# Designing a minibinder against ribosomal protein uL18

The target is the bacterial large ribosomal subunit protein uL18.

Target sequence: MKRETLFDRRKRRTRANLRNRSDRKPRVSVFRSNNHIYAQIIDDKVGRTLASASSLDQELSEKLNKSGNREAATEVGKLLAERAVGAGITKVIFDRGGYRFHGRVKALADGAREGGLSF

Starting binder sequence: SRLEEEEEEFRAMLNFVKDILEGLREMLASGQISEKGFEEGKEELEDFKRREIEAFEEFLRELNQ

Structure prediction before any mutation:
């Protein structure tokens, strides 16, 4: 019987979630690093990014003391939604990308809903 | 097969990395982030990709045992 390590279980779970693509609605794709959080809305039908936001955005630099916490994630979510709504996009699929739905990812999602995205 | 599933997931990871990098390029071009911010984001993304490649290579070594 093959022994599966904790590393293997973590990688399998992460990779399965990274395969979440949609032909019906634009999807929110999130990349979380130790220092920053990045989000974009992708139209998989044409392979284009429709809107994007990150904790590196200069528009957010004056509001944020830290770029990698929950407060930053919330503001990134709000900014993403504002840009998306301005481009006529409101209904999306939220792709957690293999991250657990808590902390920064949840905060981003909450901010995005507050800013006008529906998912 | 398990090999086919892992290869498909590896391809999905590469597409994910490509999507994020293109988003960073667009943010830089539009002035949303600075060149320093772009390089920092790119470095973090490359670190993620490196770790995923290592995981896939470990899988292949285990498969061949």
């Amino acid at each position: 019987m093959k022994r599966e390590t904790l590393f293997d279980r973590r990688k399998r779970r992460t990779r399965a979630n990274l395969r979440n693509r949609s032909d019906r609605k634009p999807r929110v794709s999130v990349f979380r690093s130790n220092n920053h959080i990045y989000a974009q809305i992708i139209d998989d039908k044409v392979g284009r990014t429709l809107a994007s936001a990150s904790s590196l955005d200069q528009e957010l630099s004056e509001k944020l003391n830290k770029s990698g916490n929950r407060e930053a994630a919330t503001e990134v979510g709000k900014l993403l939604a504002e840009r998306a709504v301005g481009a006529g996009i409101t209904k999306v699929i939220f792709d957690r990308g293999g991250y657990r739905f808590h902390g920064r990812v949840k905060a981003l999602a909450d901010g995005a809903r507050e800013g006008g995205l529906s998912f | 097969s398990r090999l086919e599933e892992e290869e498909e997931e590896f391809r999905a990871m590469l597409n994910f990395v490509k999507d994020i990098l293109e988003g960073l390029r667009e943010m830089l071009a539009s002035g949303q982030i600075s060149e320093k911010g772009f390089e920092e984001g790119k470095e973090e993304l490359e670190d993620f990709k490196r770790r995923e490649i290592e995981a896939f290579e470990e899988f292949l070594r285990e498969l061949n045992q």

All structures and binding outcomes here are computed predictions, and none has been measured.

## Round 1

The binder's Leu24, in helix 1, rests against the target's Tyr38, while Gly41, in helix 2, only grazes target Tyr38 and Leu56. Should we expect p.Leu24Ile with p.Gly41Leu to boost binding?

Yes, a boost is predicted, and both mutations carry forward. Ile24 stays on Tyr38, and Leu41 meets target His36 and Leu56. Binder Ile20 and Met27 also reach Tyr38, though some other contacts lapse. Added nonpolar contact may help, but neither mutation can be credited alone.

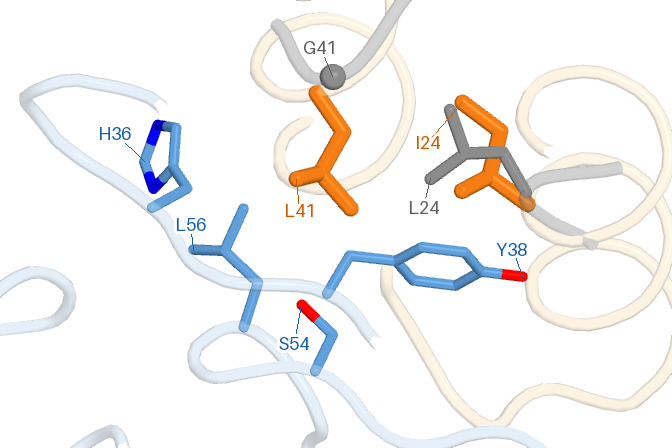
Close-up of p.Gly41Leu and p.Leu24Ile near His36, Tyr38 and Leu56, with old side chains gray, new ones orange and target residues blue. Here and below, any dashes link polar atoms that lie close in one sampled model; some don't hold up in repeat predictions, and the text doesn't count them.

## Round 2

Binder Ile24 contacts target Tyr38, while Phe48 and Glu62 in helix 2 contact target Phe31 and Lys2, respectively. Do p.Ile24Tyr, p.Phe48Met and p.Glu62Arg together favour or disfavour binding?

They strongly disfavour predicted binding, and the variant cannot be placed reliably. Crowding at position 24, a lost aromatic partner for Phe31 or repulsion from Lys2 could each contribute.

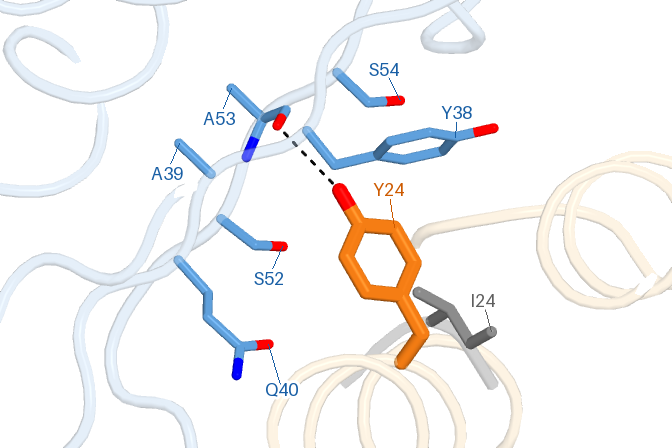
The p.Ile24Tyr site near target Tyr38, Gln40 and Ser52.

## Round 3

In binder helix 1, Glu9 touches target Arg12 and forms a salt bridge with target Arg19. Binder Phe16 lies against target Val30 and Phe31, and binder Asp19 against target Ile42. Does a variant with p.Glu9Ser, p.Phe16Leu and p.Asp19Ala bind more tightly than the best design so far?

No, it is predicted to bind far less tightly, with no dependable docking position. It sheds negative charge facing an arginine-rich surface and loses an aromatic ring, but this round cannot separate those effects.

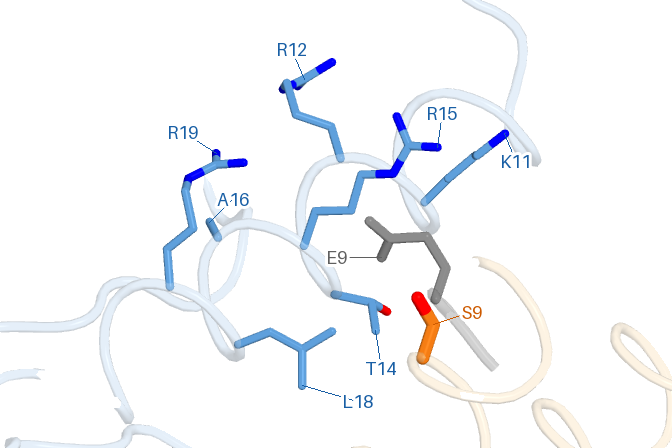
The p.Glu9Ser site near target Arg12, Arg15 and Arg19.

## Round 4

Binder Phe16 covers target Val30 and Phe31, whereas Glu58 in helix 2 only brushes target Lys2. Would the binder bind better or worse after p.Phe16Met and p.Glu58Trp?

Much worse, by prediction. Met16 merely skims target Ser29, and Trp58 finds no lasting partner. The lost contact with Val30 and Phe31 is the likelier cause, although Trp58 may contribute.

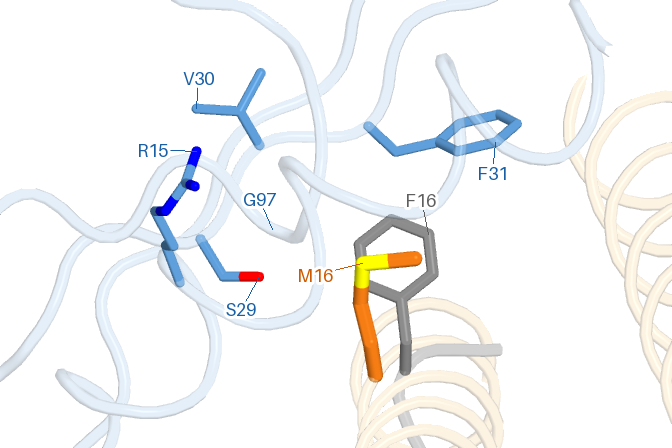
The p.Phe16Met site near target Ser29, Val30 and Phe31.

## Round 5

Binder Phe16 again starts against target Val30 and Phe31. Should we expect p.Phe16Leu alone to boost binding?

No, expect a large decline. Leu16 leaves both residues and hardly reaches target Ser29. Being hydrophobic is evidently insufficient here, and the reach and flat face of the ring probably matter. This mutation could by itself account for round 3.

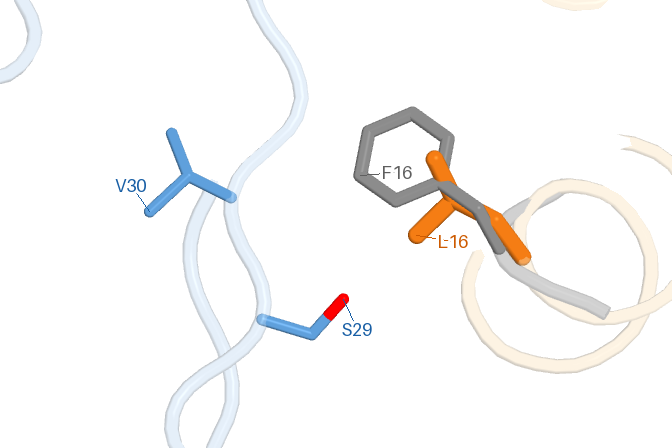
The p.Phe16Leu site near target Ser29 and Val30, with the old binder laid onto the new pose.

## Round 6

Binder Ile20, in helix 1, touches target Phe31 and Tyr38. In the binder's loop, Gly31 grazes target Gln58 and Ile33 contacts target Leu56. Do p.Ile20Pro, p.Gly31Phe and p.Ile33Leu favour or disfavour binding?

They heavily disfavour it in the prediction, which yields no trustworthy arrangement. Proline tends to disrupt helices, and replacing glycine can strain a turn, so the binder's own shape may suffer.

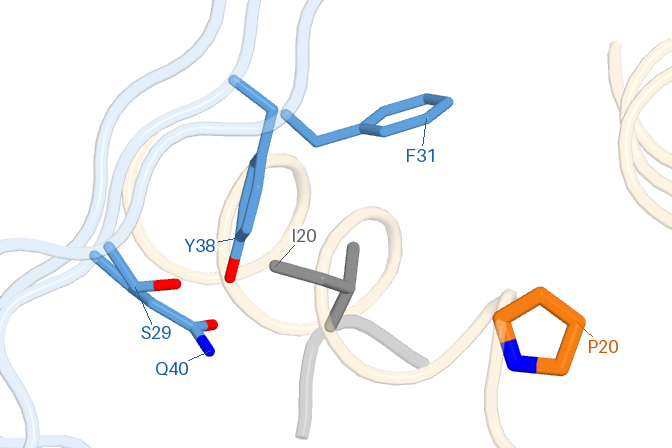
The p.Ile20Pro site near target Phe31, Tyr38 and Gln40, with the variant laid onto the earlier design's pose.

## Round 7

Binder Asp19 touches target Ile42, and binder Leu41 touches target His36 and Leu56. Does the variant with p.Asp19Phe and p.Leu41Trp bind more tightly than the best design so far?

No, far less tightly, according to the prediction. Phe19 keeps Ile42 and adds target Gly47. Trp41 spreads across target Phe31, His36, Ile37, Tyr38, Ser54 and Leu56, hydrogen bonding to Ser54. These added contacts do not explain the decline. The bulky rings may prevent the helices from seating well.

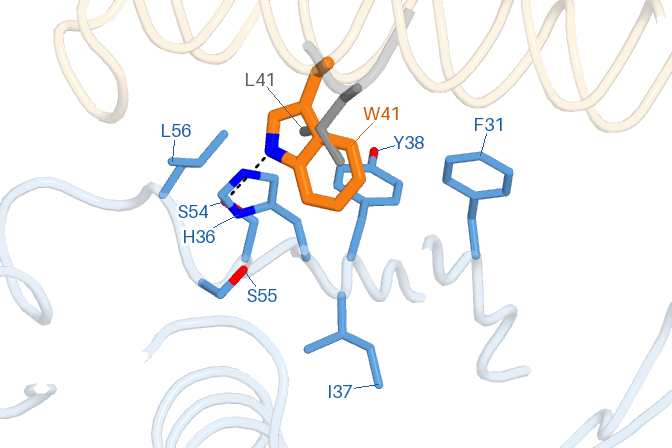
The p.Leu41Trp site near target Phe31, His36, Tyr38, Ser54 and Leu56.

## Round 8

In binder helix 1, Phe16 contacts target Val30 and Phe31, and Met27 contacts target Tyr38, Ser52 and Ala53. Would binding be better or worse after p.Phe16Asp and p.Met27Lys?

Worse, apparently, and the modelled binder shifts position. Asp16 forms a salt bridge with target Arg27 and a hydrogen bond to Ser29, but sits near the like-charged Asp95. Lys27 pairs with target Asp57 but approaches Arg83. The new charge pairs, each with a repulsive neighbour, seem not to repay the lost nonpolar contacts.

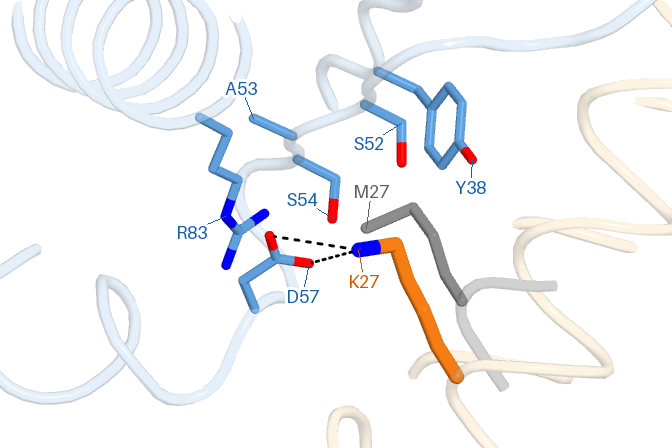
The p.Met27Lys site near target Tyr38, Ser52, Asp57 and Arg83.

## Round 9

Binder Asn15, in helix 1, has no consistent contact with the target. Should we expect p.Asn15Gln to boost binding?

No, expect essentially no change. Gln15 also stays clear of the target, so a slightly longer amide probably has nothing to act on. The design keeps Asn15.

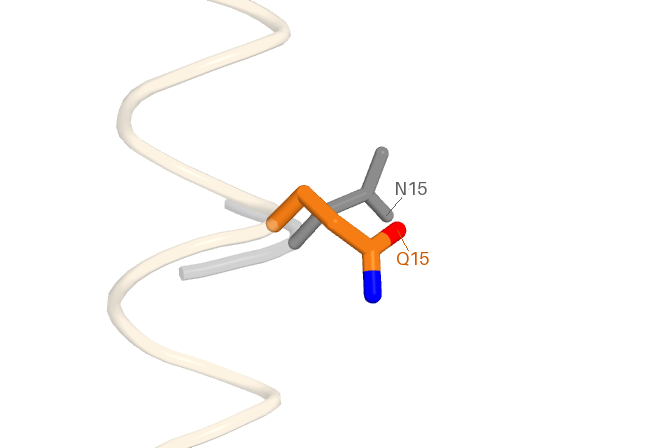
The p.Asn15Gln site, with no target residue close enough to draw.

## Round 10

Binder Leu41 sits against target His36 and Leu56. Does p.Leu41Phe favour or disfavour binding?

It is predicted to disfavour binding strongly. Phe41 keeps Leu56 and reaches target Phe31 and Tyr38, but leaves His36, while binder Glu44 loses touch with Phe31. Together with the tryptophan in round 7, this suggests too little room for an aromatic ring.

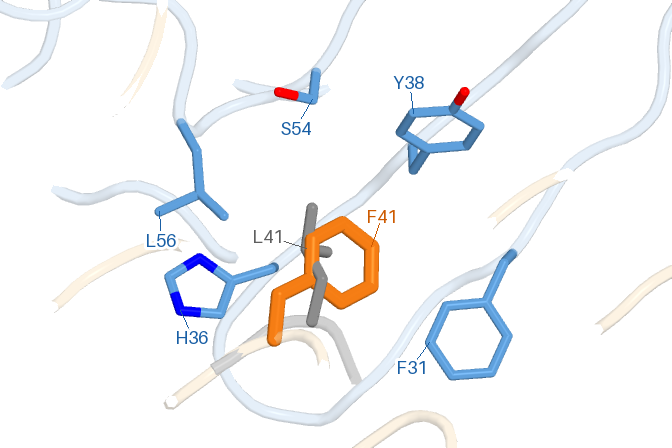
The p.Leu41Phe site near target Phe31, His36, Tyr38 and Leu56.

## Round 11

Binder Glu26, in helix 1, brushes target Thr49, and Leu41 contacts target His36 and Leu56. Glu44, in helix 2, touches target Phe31 and Ser33 and hydrogen bonds to Asn35. Does the variant with p.Glu26Asp, p.Leu41Ile and p.Glu44Ser bind more tightly than the best design so far?

No, it is expected to bind less tightly. Asp26 has no stable contact, Ile41 retains only Leu56, and Ser44 only Phe31. Serine is probably too short to reach Asn35, though any of these mutations could be responsible.

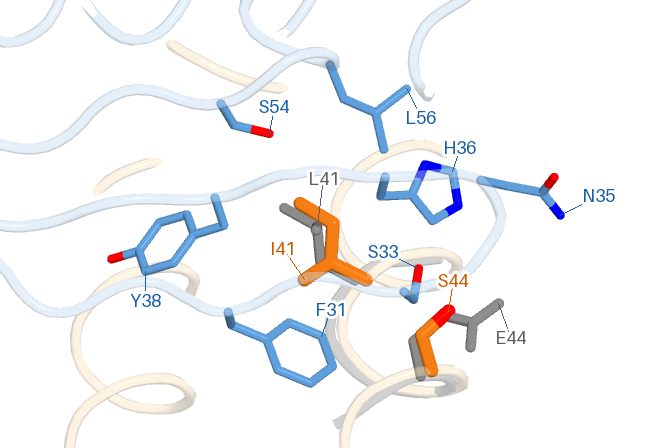
The p.Glu44Ser and p.Leu41Ile sites near target Phe31, Ser33, Asn35, His36 and Leu56.

## Round 12

Binder Glu44 lies against target Phe31 and Ser33, with a hydrogen bond to Asn35. Would the binder bind better or worse after p.Glu44Trp?

Far worse in the prediction, which no longer settles on a bound position. The target's polar loop probably suits a flexible hydrogen bond acceptor better than a large, rigid ring.

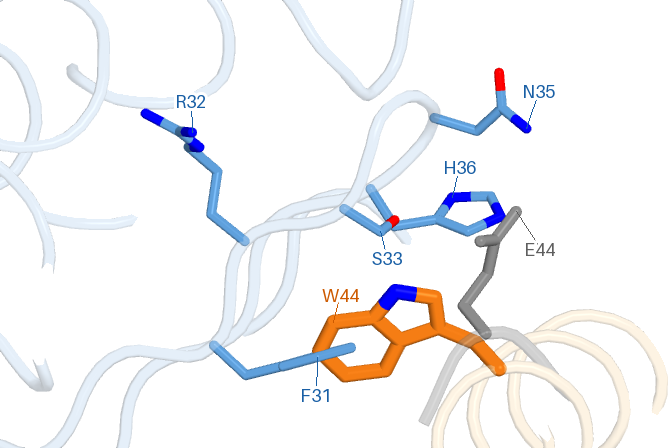
The p.Glu44Trp site near target Phe31, Ser33 and Asn35, with the variant laid onto the earlier design's pose.

## Round 13

In binder helix 1, Asp19 touches target Ile42 and Glu22 has no regular partner. In the loop, Gln32 shares a backbone-to-backbone hydrogen bond with target Gln58. Should we expect p.Asp19Glu, p.Glu22Arg and p.Gln32Lys to boost binding?

Yes, a boost is likely, and all three carry forward. Glu19 keeps Ile42 and adds a salt bridge to target Arg27 and a backbone hydrogen bond with Gln40, though it lies near the negative Asp44. Arg22 hydrogen bonds to the backbone of target Gly47. Lys32 preserves the Gln58 bond and leans against target Arg83. The longer side chains may help by reaching new partners, but their shares are unresolved.

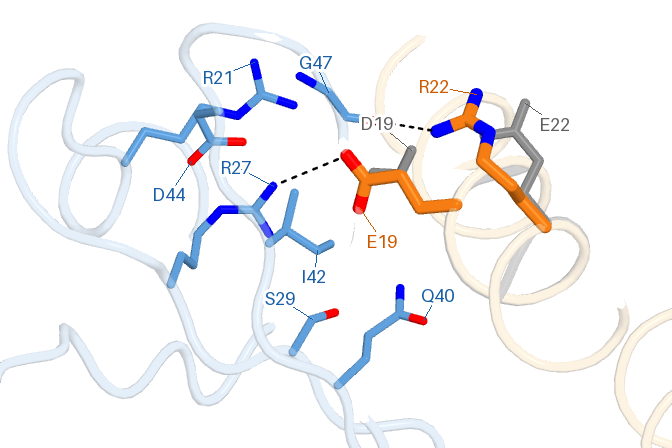
The p.Asp19Glu and p.Glu22Arg sites near target Arg27, Gln40, Ile42, Asp44 and Gly47.

## Round 14

Binder Ile20 now contacts target Phe31, Tyr38 and Gln40. Does p.Ile20Gln favour or disfavour binding?

It sharply disfavours predicted binding. Gln20 still touches Phe31 and Tyr38 and gains a hydrogen bond to target Ser29. Burying a polar amide against these rings probably costs more than that bond returns.

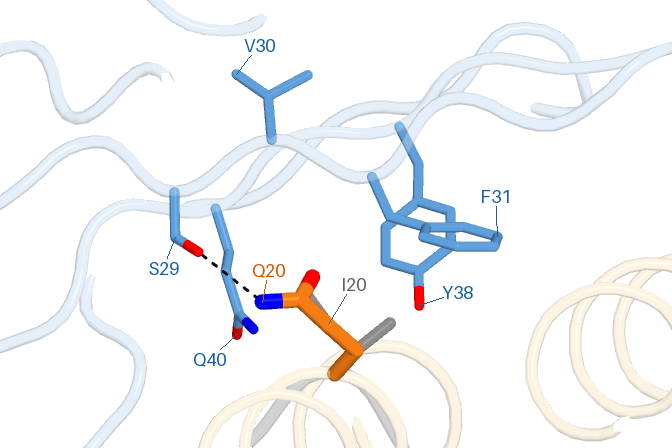
The p.Ile20Gln site near target Ser29, Phe31, Tyr38 and Gln40.

## Round 15

Binder Glu19 pairs with target Arg27, contacts Gln40 and Ile42, and sits near Asp44. Does the p.Glu19Asp variant bind more tightly than the best design so far?

No, it should bind about as tightly, so Glu19 stays. Asp19 keeps the backbone hydrogen bond with Gln40 and the Ile42 contact. It loses both the salt bridge and the nearby like charge, which may cancel out. The gain in round 13 therefore probably owes more to Arg22, Lys32 or both.

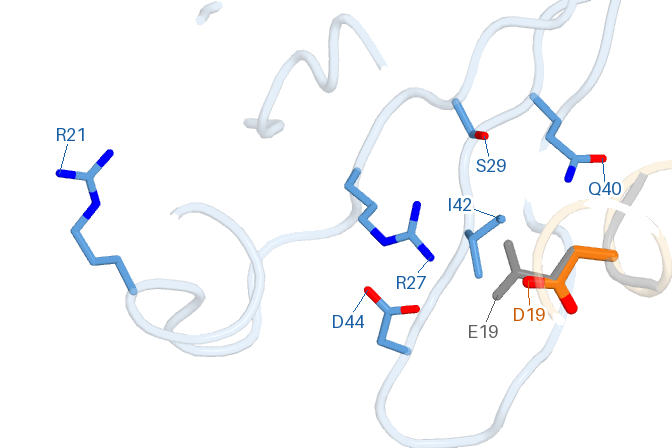
The p.Glu19Asp site near target Arg27, Gln40, Ile42 and Asp44.

## Round 16

Binder Leu41 still rests on target His36 and Leu56. Would the binder bind better or worse after p.Leu41Ala?

Better, by prediction, and Ala41 carries forward. It contacts target Tyr38 instead, while binder Ile20 and Met27 leave that ring. Binder Glu19 gains a hydrogen bond to target Ser29, and Glu26 now touches Thr49 and hydrogen bonds to Ser52. A small side chain may let the helices settle more favourably, consistent with the poor showing of rings here. Leucine may thus have been larger than ideal even in round 1.

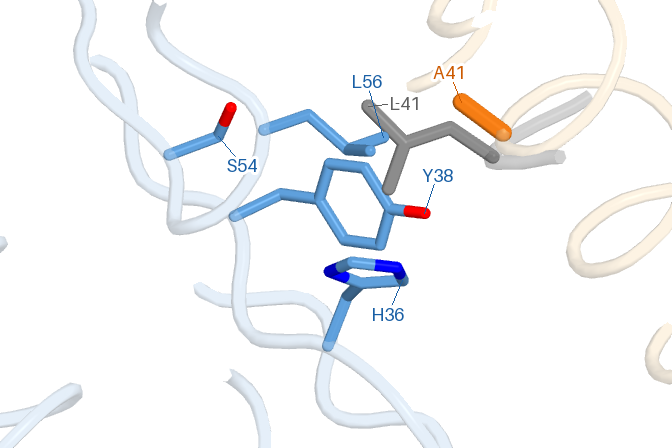
The p.Leu41Ala site near target His36, Tyr38 and Leu56.

## Round 17

Binder Glu44 now touches target Ser33 and hydrogen bonds to Ser33, Asn35 and Tyr38. Should we expect p.Glu44Tyr to boost binding?

No, expect a steep decline, with no credible placement on the target. As with tryptophan, the ring probably fits poorly, and its hydroxyl seems unable to replace the carboxylate's hydrogen bonds.

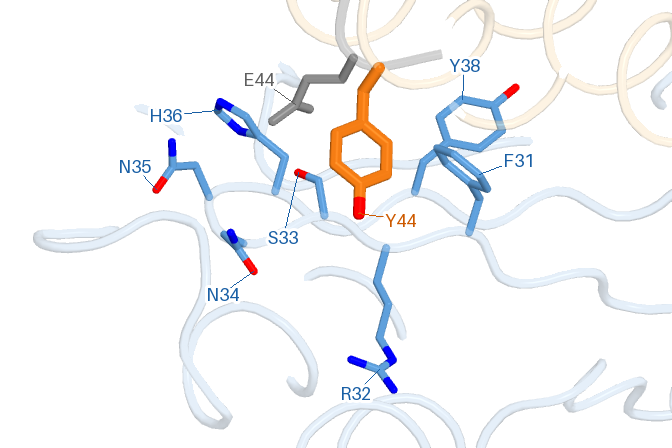
The p.Glu44Tyr site near target Ser33, Asn35 and Tyr38, with the neighbouring Phe31 and His36.

## What the target wants from a binder

The best design overall comes from round 16 and differs from the start by p.Asp19Glu, p.Glu22Arg, p.Leu24Ile, p.Gln32Lys and p.Gly41Ala. It is predicted to bind far better than the starting design, with a confidently modelled interface.

Final binder sequence: SRLEEEEEEFRAMLNFVKEILRGIREMLASGKISEKGFEEAKEELEDFKRREIEAFEEFLRELNQ

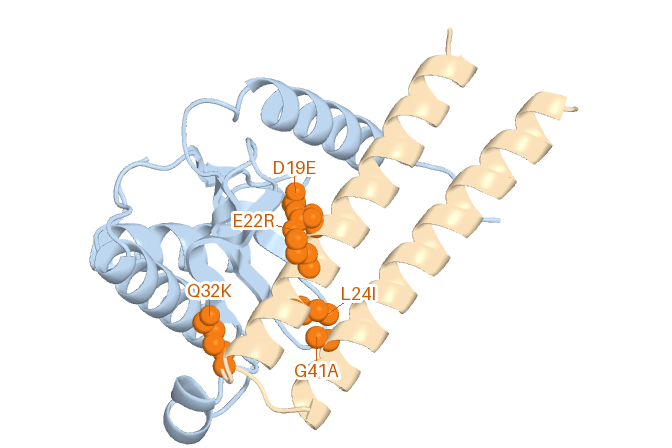
The whole final complex, with the target pale blue, the binder pale orange and side chains that differ from the start as orange spheres.

The predictions favour a hydrophobic centre over the target's Phe31 and Tyr38. Binder Phe16, Ile20, Leu45 and Phe48 gather around Phe31, while Ile24 and Ala41 meet Tyr38. The clearest preferences are for phenylalanine at 16, a nonpolar side chain at 20 and a small one at 41. The other central positions are not tested individually.

Around that centre, the predictions favour polar side chains that reach their partners, above all binder Glu44 at target Ser33, Asn35 and Tyr38. Either acidic residue serves at binder position 19, and Arg22 and Lys32 are best kept together, since their effects are not separated.

The predictions argue against aromatic rings at binder positions 41 and 44, replacing the ring at 16, and a polar group at 20. Extra contacts or hydrogen bonds do not reliably improve predicted binding when they appear to compromise the central fit.